The target is the bacterial protein annotated as the protein export ATPase SecA: MILETKRLILRQWERKDFKAFQKLNSDAMVMEYFPSLLSKEESDVLAQKIYESIESEGWGAWAVEEKESGNFIGFVGLHETASNLPFEPCVEIAWRLSKEYWGKGYASEAGDEALRFAFKELKLNKVVSFTATVNHRSEAVMQRLGMKKSEMNFEHPALSIGHRLREHVLYQISREDYESLESERGK

The starting design is a 69-residue minibinder with three helices: MSEEDRELVEEVRKEFKKIAKRFSSPETYERLLNLFDKVLEVIKEKAEKEGISFSDRLGDFFFQLFYYS

Predicted starting complex, target first:
Amino acid sequence: MILETKRLILRQWERKDFKAFQKLNSDAMVMEYFPSLLSKEESDVLAQKIYESIESEGWGAWAVEEKESGNFIGFVGLHETASNLPFEPCVEIAWRLSKEYWGKGYASEAGDEALRFAFKELKLNKVVSFTATVNHRSEAVMQRLGMKKSEMNFEHPALSIGHRLREHVLYQISREDYESLESERGK
Amino acid sequence: MSEEDRELVEEVRKEFKKIAKRFSSPETYERLLNLFDKVLEVIKEKAEKEGISFSDRLGDFFFQLFYYS
């Protein structure tokens, strides 16, 4: 399965992506709003888990390739939320790109295609996204995707009380919202 | 490593085996388990070097393994 945008390919991971993924997961700027940097071993487990999820379900957090260079630049895609969050389990859209590719609109471009897949192919009624309240860069992407901010923040249960990243914003987009945006944009 | 840390490691390993078995072909299942065991050793070493609890460092990794945001 391959998804395609003007400048990007969203695809199944390949083993050769793992080194570039290790590099971005050890970058302090990319990982600023995660609890810690990932070691080579931690990054490889994550990449392999994502690979297996896509093999099993036909969708997931796809490897993103820039068409012009052929480079792996990170991931953008969908995954099921954990059951211990303070809202009903659903599908989250998420992204993580190498800092060299920031500021090009790539997260939004790939995210739009992931949302199209979620609503048109998976027939979902809703997609969510959430991040630490201090992660304004990711929140801006949620806004550009047309997602609506929930009135209530939540405390992420996997982080200890008082953790710098514990408070999260929650965004969502319904199928109805997506169809309205699609109509307004001539899609 | 404390008794609580050892119990956490065993519980986490058990849960990871369930996930790995659910999503993996037989060939990749063993590779995932081997990678996971290496990660536990790295987390142990990092926790000691940084002077933080093993459970806190393991929790940081699990946050990223199951929550990508």
């Amino acid at each position: 399965m391959i998804l395609e945008t003007k400048r990007l390919i969203l695809r199944q991971w390949e083993r050769k992506d793992f080194k570039a993924f290790q590099k971005l997961n050890s970058d302090a700027m990319v990982m600023e709003y995660f609890p810690s940097l990932l070691s080579k071993e931690e990054s490889d487990v994550l990449a392999q888990k994502i690979y297996e999820s896509i093999e099993s379900e036909g969708w997931g957090a796809w490897a993103v390739e820039e068409k012009e260079s052929g480079n792996f630049i990170g991931f953008v895609g969908l995954h099921e939320t954990a059951s211990n969050l303070p809202f009903e389990p659903c599908v989250e859209i998420a992204w993580r790109l190498s800092k060299e590719y920031w500021g090009k609109g790539y997260a939004s471009e790939a995210g739009d295609e992931a949302l199209r897949f979620a609503f048109k192919e998976l027939k979902l009624n809703k997609v969510v996204s959430f991040t630490a309240t201090v992660n304004h860069r990711s929140e801006a992407v949620m806004q550009r995707l047309g997602m609506k901010k929930s009135e209530m923040n939540f405390e992420h249960p996997a982080l200890s009380i008082g953790h710098r990243l514990r408070e999260h914003v929650l965004y969502q987009i319904s199928r109805e919202d997506y169809e309205s945006l699609e109509s307004e944009r001539g899609k | 490593m404390s008794e609580e840390d050892r119990e956490l490691v065993e519980e986490v390993r058990k849960e990871f085996k369930k996930i790995a078995k659910r999503f993996s072909s037989p060939e990749t299942y063993e590779r995932l388990l081997n990678l996971f065991d290496k990660v536990l050793e790295v987390i142990k070493e990092k926790a000691e070097k940084e002077g933080i609890s093993f459970s806190d460092r393991l929790g940081d990794f699990f946050f990223q393994l199951f929550y990508y945001s």

The site centres on a target helix running from Glu41 to Glu57, where charged side chains surround the hydrophobic Val45, Leu46 and Ile50. Beside it lie a loop carrying Phe34, Pro35 and Leu38, strands carrying Ala61, Phe75 and His79, and a loop carrying His156 and Leu159. All structures and binding effects here come from computation, not experiment. Each trial changes binder residues in the incumbent, the best design so far, and is judged against it.

Assume Arg57→Phe, Gln64→Lys, Leu65→Val and Tyr68→Asn are introduced. Arg57 forms a salt bridge with target Glu42, Gln64 lies on the Phe34 loop, and Leu65 rests on Leu46 and Lys49. Tyr68 fills a target pocket lined by Leu46, Ile50, Ala61, Phe75 and His79. Is binding predicted to drop?

Yes, it is predicted to drop, and no reliable pose emerges. Losing a salt bridge and a pocket-filling ring together is probably costly, though no single change can be blamed.

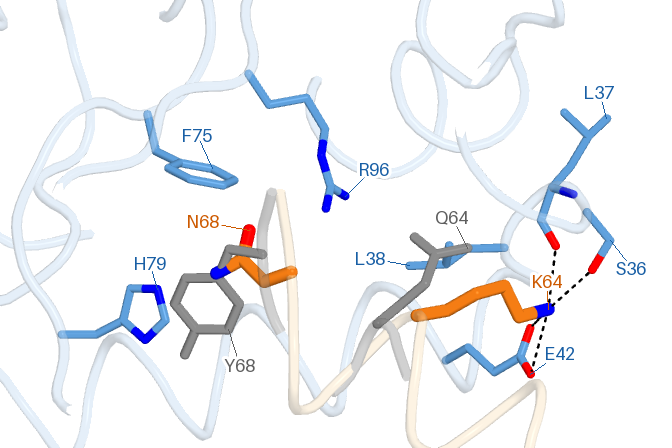
Gln64→Lys and Tyr68→Asn near target Ser36, Leu38, Phe75 and His79, with old side chains gray, new ones orange and target residues blue. Throughout, dashed lines are the polar contacts of just the one model drawn; some don't hold up in repeat predictions, and the text doesn't count them.

How do Arg57→Phe, Phe61→Trp, Tyr68→Phe and Ser69→Ala change affinity? Arg57 pairs with target Glu42, Phe61 covers Glu42 and Val45, Tyr68 hydrogen-bonds to Lys49, and Ser69 bonds to the backbone of Phe130.

They probably lower it, and the binder's placement becomes uncertain. The set removes three polar links and enlarges a packed ring, any of which might matter.

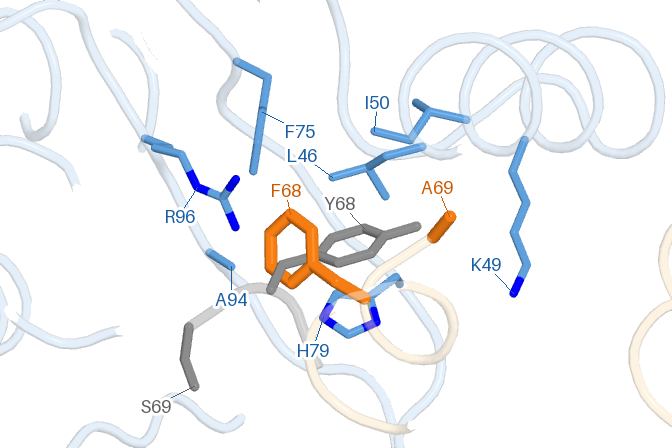
Tyr68→Phe and Ser69→Ala near target Lys49, Ile50, Phe75 and His79.

What would you expect Phe61→His and Gln64→Trp to do to binding? Phe61 sits against target Glu42 and Val45, while Gln64 touches Phe34, Pro35 and Leu38 and hydrogen-bonds to the Ser36 backbone.

Probably weaken it. With no dependable pose, the reasons are guesses: histidine may be too polar for Val45, and tryptophan too bulky for the loop.

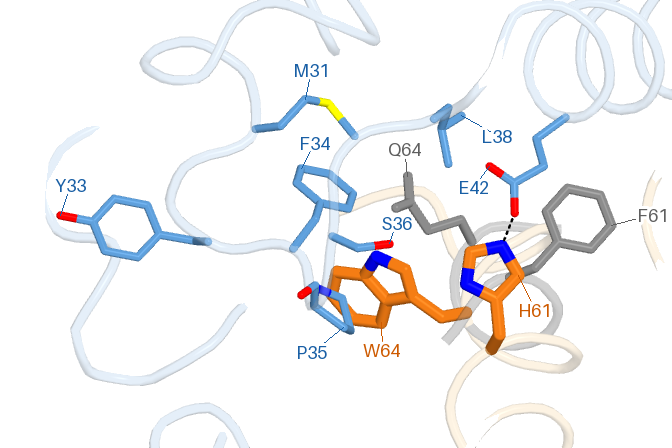
Gln64→Trp and Phe61→His near target Phe34, Pro35, Leu38 and Glu42.

If Leu32→Ala and Gln64→Arg are made, does binding suffer? Leu32 leans on target Gln48, and Gln64 on the Phe34 loop.

Yes, it is predicted to suffer, again without a trustworthy pose. Alanine offers less packing surface, and arginine may bring an unwelcome positive charge near target Arg96.

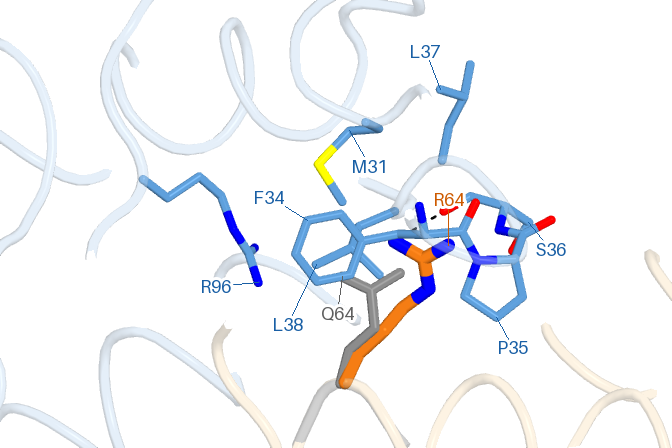
Gln64→Arg near target Phe34, Pro35, Leu38 and Arg96.

Assume Arg31→Ile and Ser55→Lys are introduced. Arg31, in the second helix, only grazes target Gln48, and Ser55, in the third, has no lasting target contact. Is binding predicted to drop?

No, it is predicted to rise, and both changes are kept. Neither new residue holds the target, but elsewhere binder Ile19 meets target Lys49, Arg22 pairs with Glu57, and Gln64 bonds to Arg96. The benefit seems indirect, perhaps through how the helices settle.

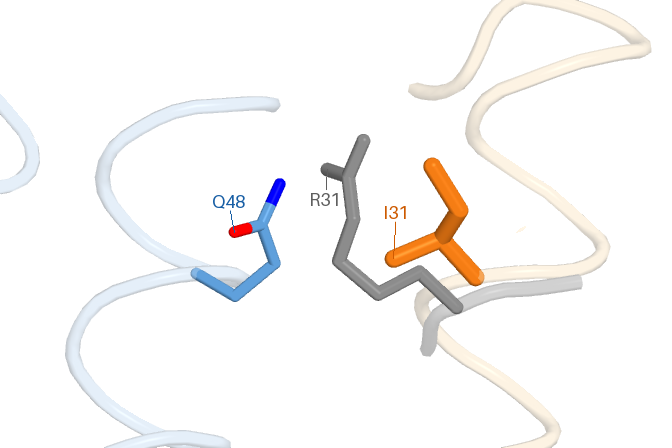
Arg31→Ile near target Gln48.

How do Arg57→Glu and Leu65→Ile change affinity? Arg57 links to target Glu42 and the Leu37 backbone. Leu65 touches target Leu46 and Lys49, and its backbone hydrogen-bonds to that lysine.

They probably lower it. Ile65 preserves those contacts and adds Val45, whereas Glu57 loses hold of the target. The charge reversal is the likelier culprit, since it sets one acid near another.

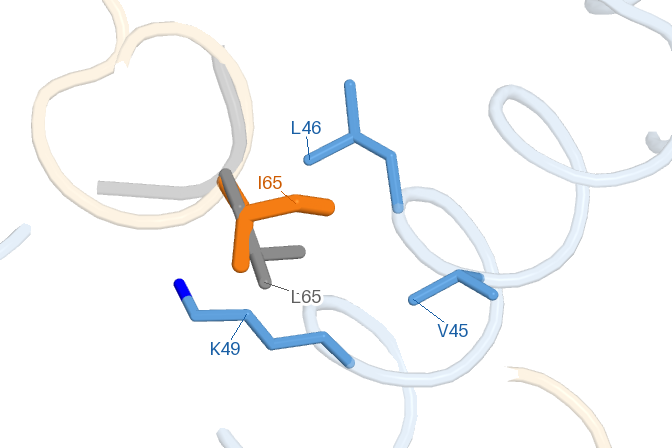
Leu65→Ile near target Val45, Leu46 and Lys49.

What would you expect from Arg22→Tyr and Phe61→Tyr? Arg22, in the first helix, forms salt bridges with target Glu57 and Glu80, and Phe61 covers Glu42 and Val45.

Probably weaker binding. Tyr22 merely rests on target Ser56, and Tyr61 leaves Val45 for Leu38 and a hydrogen bond to the Glu42 backbone. Binder Phe23 also slips off target Ser56 and Glu57. New polar links from binder Lys46 and Asp60 apparently fail to repay these losses.

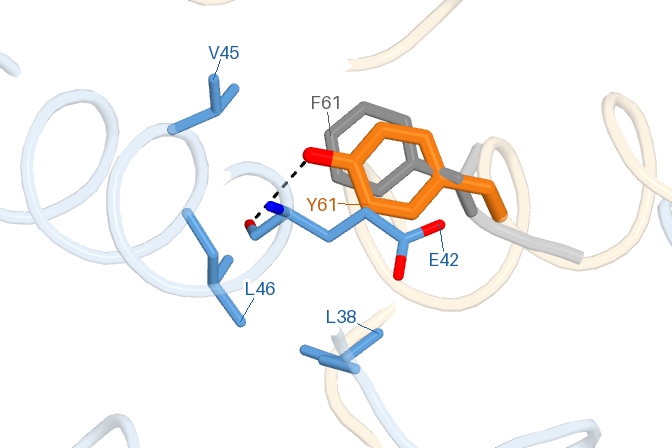
Phe61→Tyr near target Leu38, Glu42 and Val45.

If Leu32→Tyr, Val39→Thr, Lys46→Glu and Tyr68→Glu are made, does binding suffer? Leu32 touches target Gln48, Val39 meets Glu41, Glu42 and Val45, Lys46 brushes Ser39 and Glu42, and Tyr68 occupies the Ile50 pocket.

Yes, the prediction is that it suffers. Tyr32 adds contact with target Lys49, but Thr39 loses Val45 and Glu46 makes no stable contact. Glu68 trades the pocket for a salt bridge with target Arg96, plausibly a poor exchange for a buried ring.

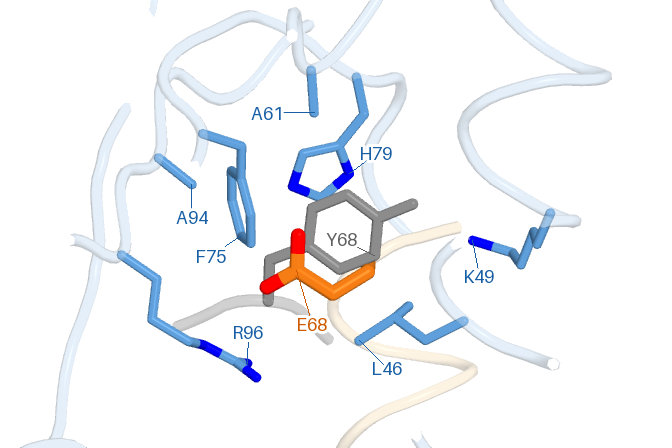
Tyr68→Glu near target Leu46, Phe75, His79 and Arg96.

Assume Gln64→Ile is introduced alone. Gln64 now touches target Phe34 and Leu38 and hydrogen-bonds to Arg96 and the Ser36 backbone. Is binding predicted to drop?

No, it is predicted to rise, and Ile64 joins the incumbent. Both hydrogen bonds go, but isoleucine nestles among target Met31, Phe34, Pro35 and Leu38. This greasy patch seems to prefer a compact hydrophobic side chain, consistent with the setbacks in trials containing lysine, tryptophan or arginine here.

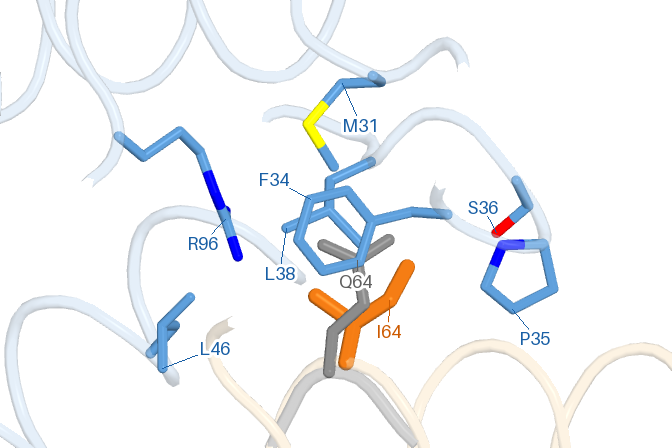
Gln64→Ile near target Met31, Phe34, Pro35 and Leu38.

How do Phe36→Pro and Leu65→Phe change affinity? Phe36, within the second helix, only skims target Val45, while Leu65 rests on Leu46 and Lys49.

They probably lower it sharply. Phe65 retains the old contacts and adds Val45, but Pro36 has no steady partner. Binder Phe16 loses target Val45, and Arg22 loses both salt bridges. Proline may distort its helix and displace the neighbouring one, though the larger ring at 65 could contribute.

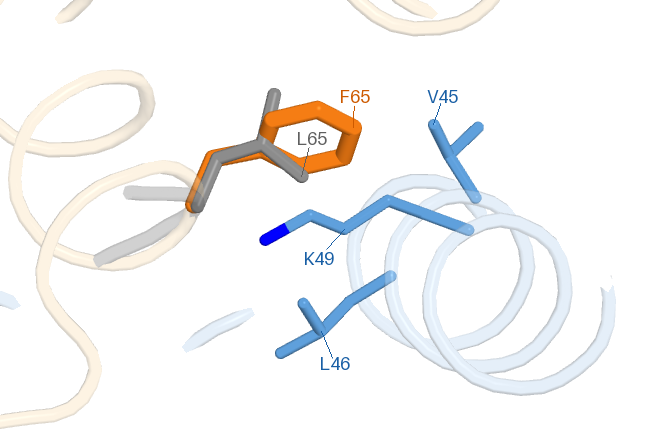
Leu65→Phe near target Val45, Leu46 and Lys49.

What would you expect Leu35→Asp and Arg57→Lys to do to binding? Leu35 lies against target Gln48, and Arg57 holds Glu42 and the Leu37 backbone.

Probably weaken it greatly, with no convincing pose left. Aspartate is a poor helix former and puts charge where leucine packed. Lysine stays positive but may be unable to hold two partners as arginine does.

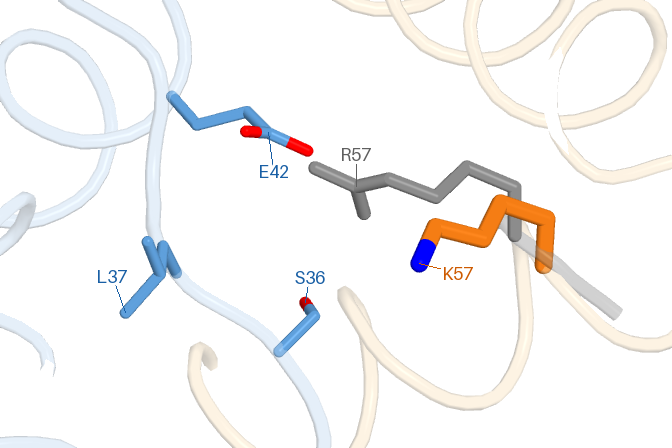
Arg57→Lys near target Ser36, Leu37 and Glu42.

If Val39→Ala and Ser69→Tyr are made, does binding suffer? Val39 contacts target Glu41, Glu42 and Val45, and Ser69, at the binder's tip, touches Phe130.

No, it is predicted to improve, and both changes carry forward. Ala39 keeps the two glutamates, and Tyr69 just reaches target Ala94. Binder Leu32 gains target Lys49 and Ile43 gains Glu42, while Ile64 loses Met31 and Tyr68 withdraws from Ala61 and Phe75. Alanine may let the helix sit closer, but the contacts do not clearly explain the gain.

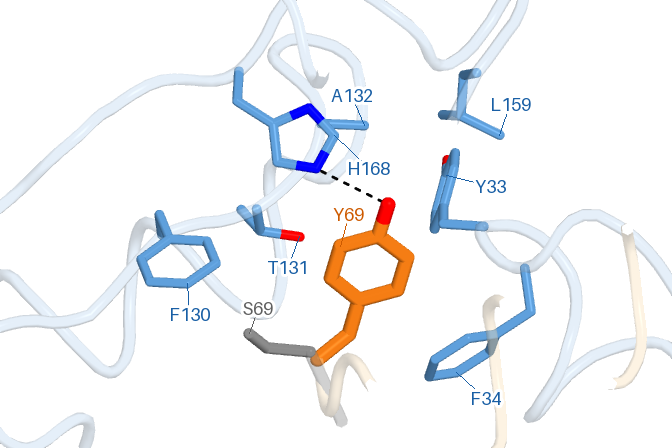
Ser69→Tyr near target Phe34, Phe130 and His168.

Assume Tyr68→Asn is introduced alone. In this incumbent, Tyr68 makes only glancing contact with target Glu92. Is binding predicted to drop?

No, it is predicted to stay about level, so the incumbent stands. Asn68 lightly brushes target residues including Phe34, Arg96 and His156. With the tyrosine already out of its pocket, there is presumably little to lose.

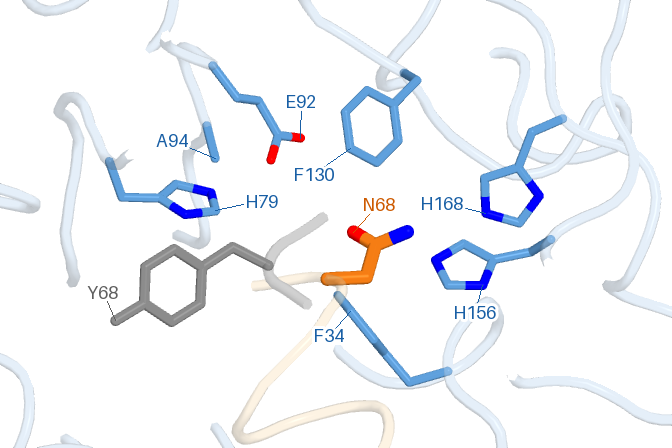
Tyr68→Asn near target Phe34, Glu92, Phe130 and His156.

How do Val12→Ala, Ile43→Thr, Phe63→Ala and Tyr68→Leu change affinity? Val12 has no regular target contact, Ile43 touches target Glu42, Phe63 covers Pro35, His156, Ala158 and Leu159, and Tyr68 grazes Glu92.

They probably raise it, and all four are adopted. Ala12 stays away from the target, Thr43 hydrogen-bonds to Glu42, and Tyr69 gains a bond to Lys49. Ala63 nearly vacates its patch, and Leu68 settles on target Phe34, Pro35, His156 and Leu159. The smaller residue may make room for leucine, though the changes cannot be credited separately.

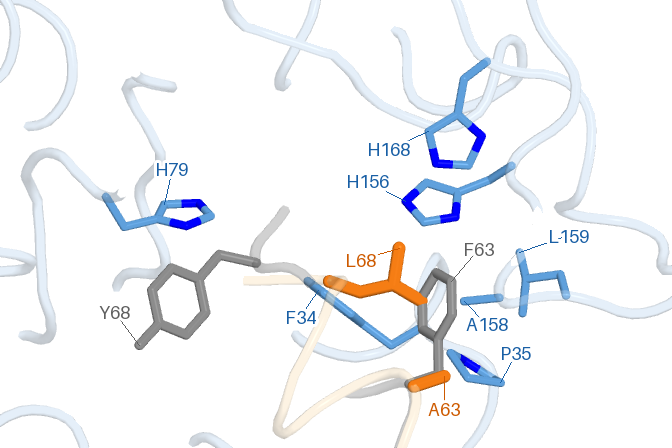
Tyr68→Leu and Phe63→Ala near target Phe34, Pro35, His156 and Leu159.

What would you expect from Val42→Ala and Ile52→Val? Val42 rests on target Glu41, and Ile52, in a binder loop, has no persistent target contact.

Probably weaker binding. Ala42 touches target Glu41 and Glu42, and Val52 still has no partner, but the pose shifts. Binder Ile31 and Leu35 gain contacts, while Phe16, Ile19 and Arg22 lose target Val45, Lys49 and Glu57, respectively. Trimming these side chains may loosen the support for the first helix.

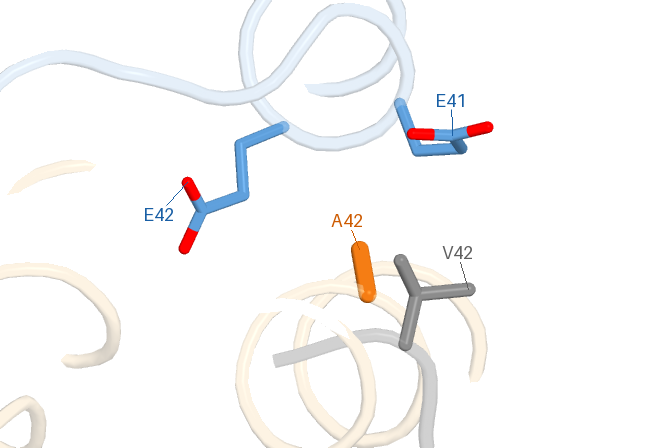
Val42→Ala near target Glu41 and Glu42, with the old binder laid onto the new pose.

The best design overall comes from the fourteenth trial, with a confidently modelled interface and far better predicted binding than the start. It carries Val12→Ala, Arg31→Ile, Val39→Ala, Ile43→Thr, Ser55→Lys, Phe63→Ala, Gln64→Ile, Tyr68→Leu and Ser69→Tyr: MSEEDRELVEEARKEFKKIAKRFSSPETYEILLNLFDKALEVTKEKAEKEGISFKDRLGDFFAILFYLY

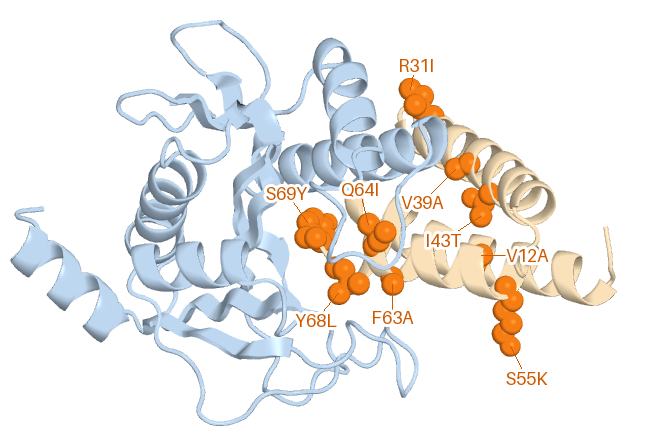
The whole final complex, with the target pale blue, the binder pale orange and side chains that differ from the start as orange spheres.

What does this target want from a binder? The predictions favor hydrophobic packing across the middle of the site. Binder Phe16, Phe61 and Leu65 cover target Val45, while Ile64, the only gain traced to a single change, fits the Phe34 loop. Leu68, paired with a small residue at 63, reaches target Pro35 and Leu159. In the final model Tyr69 fills the pocket of target Ile50, Ala61, Phe75 and His79, where Tyr68 began.

Around the edges, the predictions favor partners for the target's acids: binder Arg57 and Thr43 for Glu42, Arg22 for Glu57 and Glu80, and Thr28 for Glu52. They disfavor replacing either arginine, charged or very bulky residues at 64, proline or aspartate in the middle of the second helix, and trimming positions 42 and 52 together. These warnings come from combined changes, so each is tentative.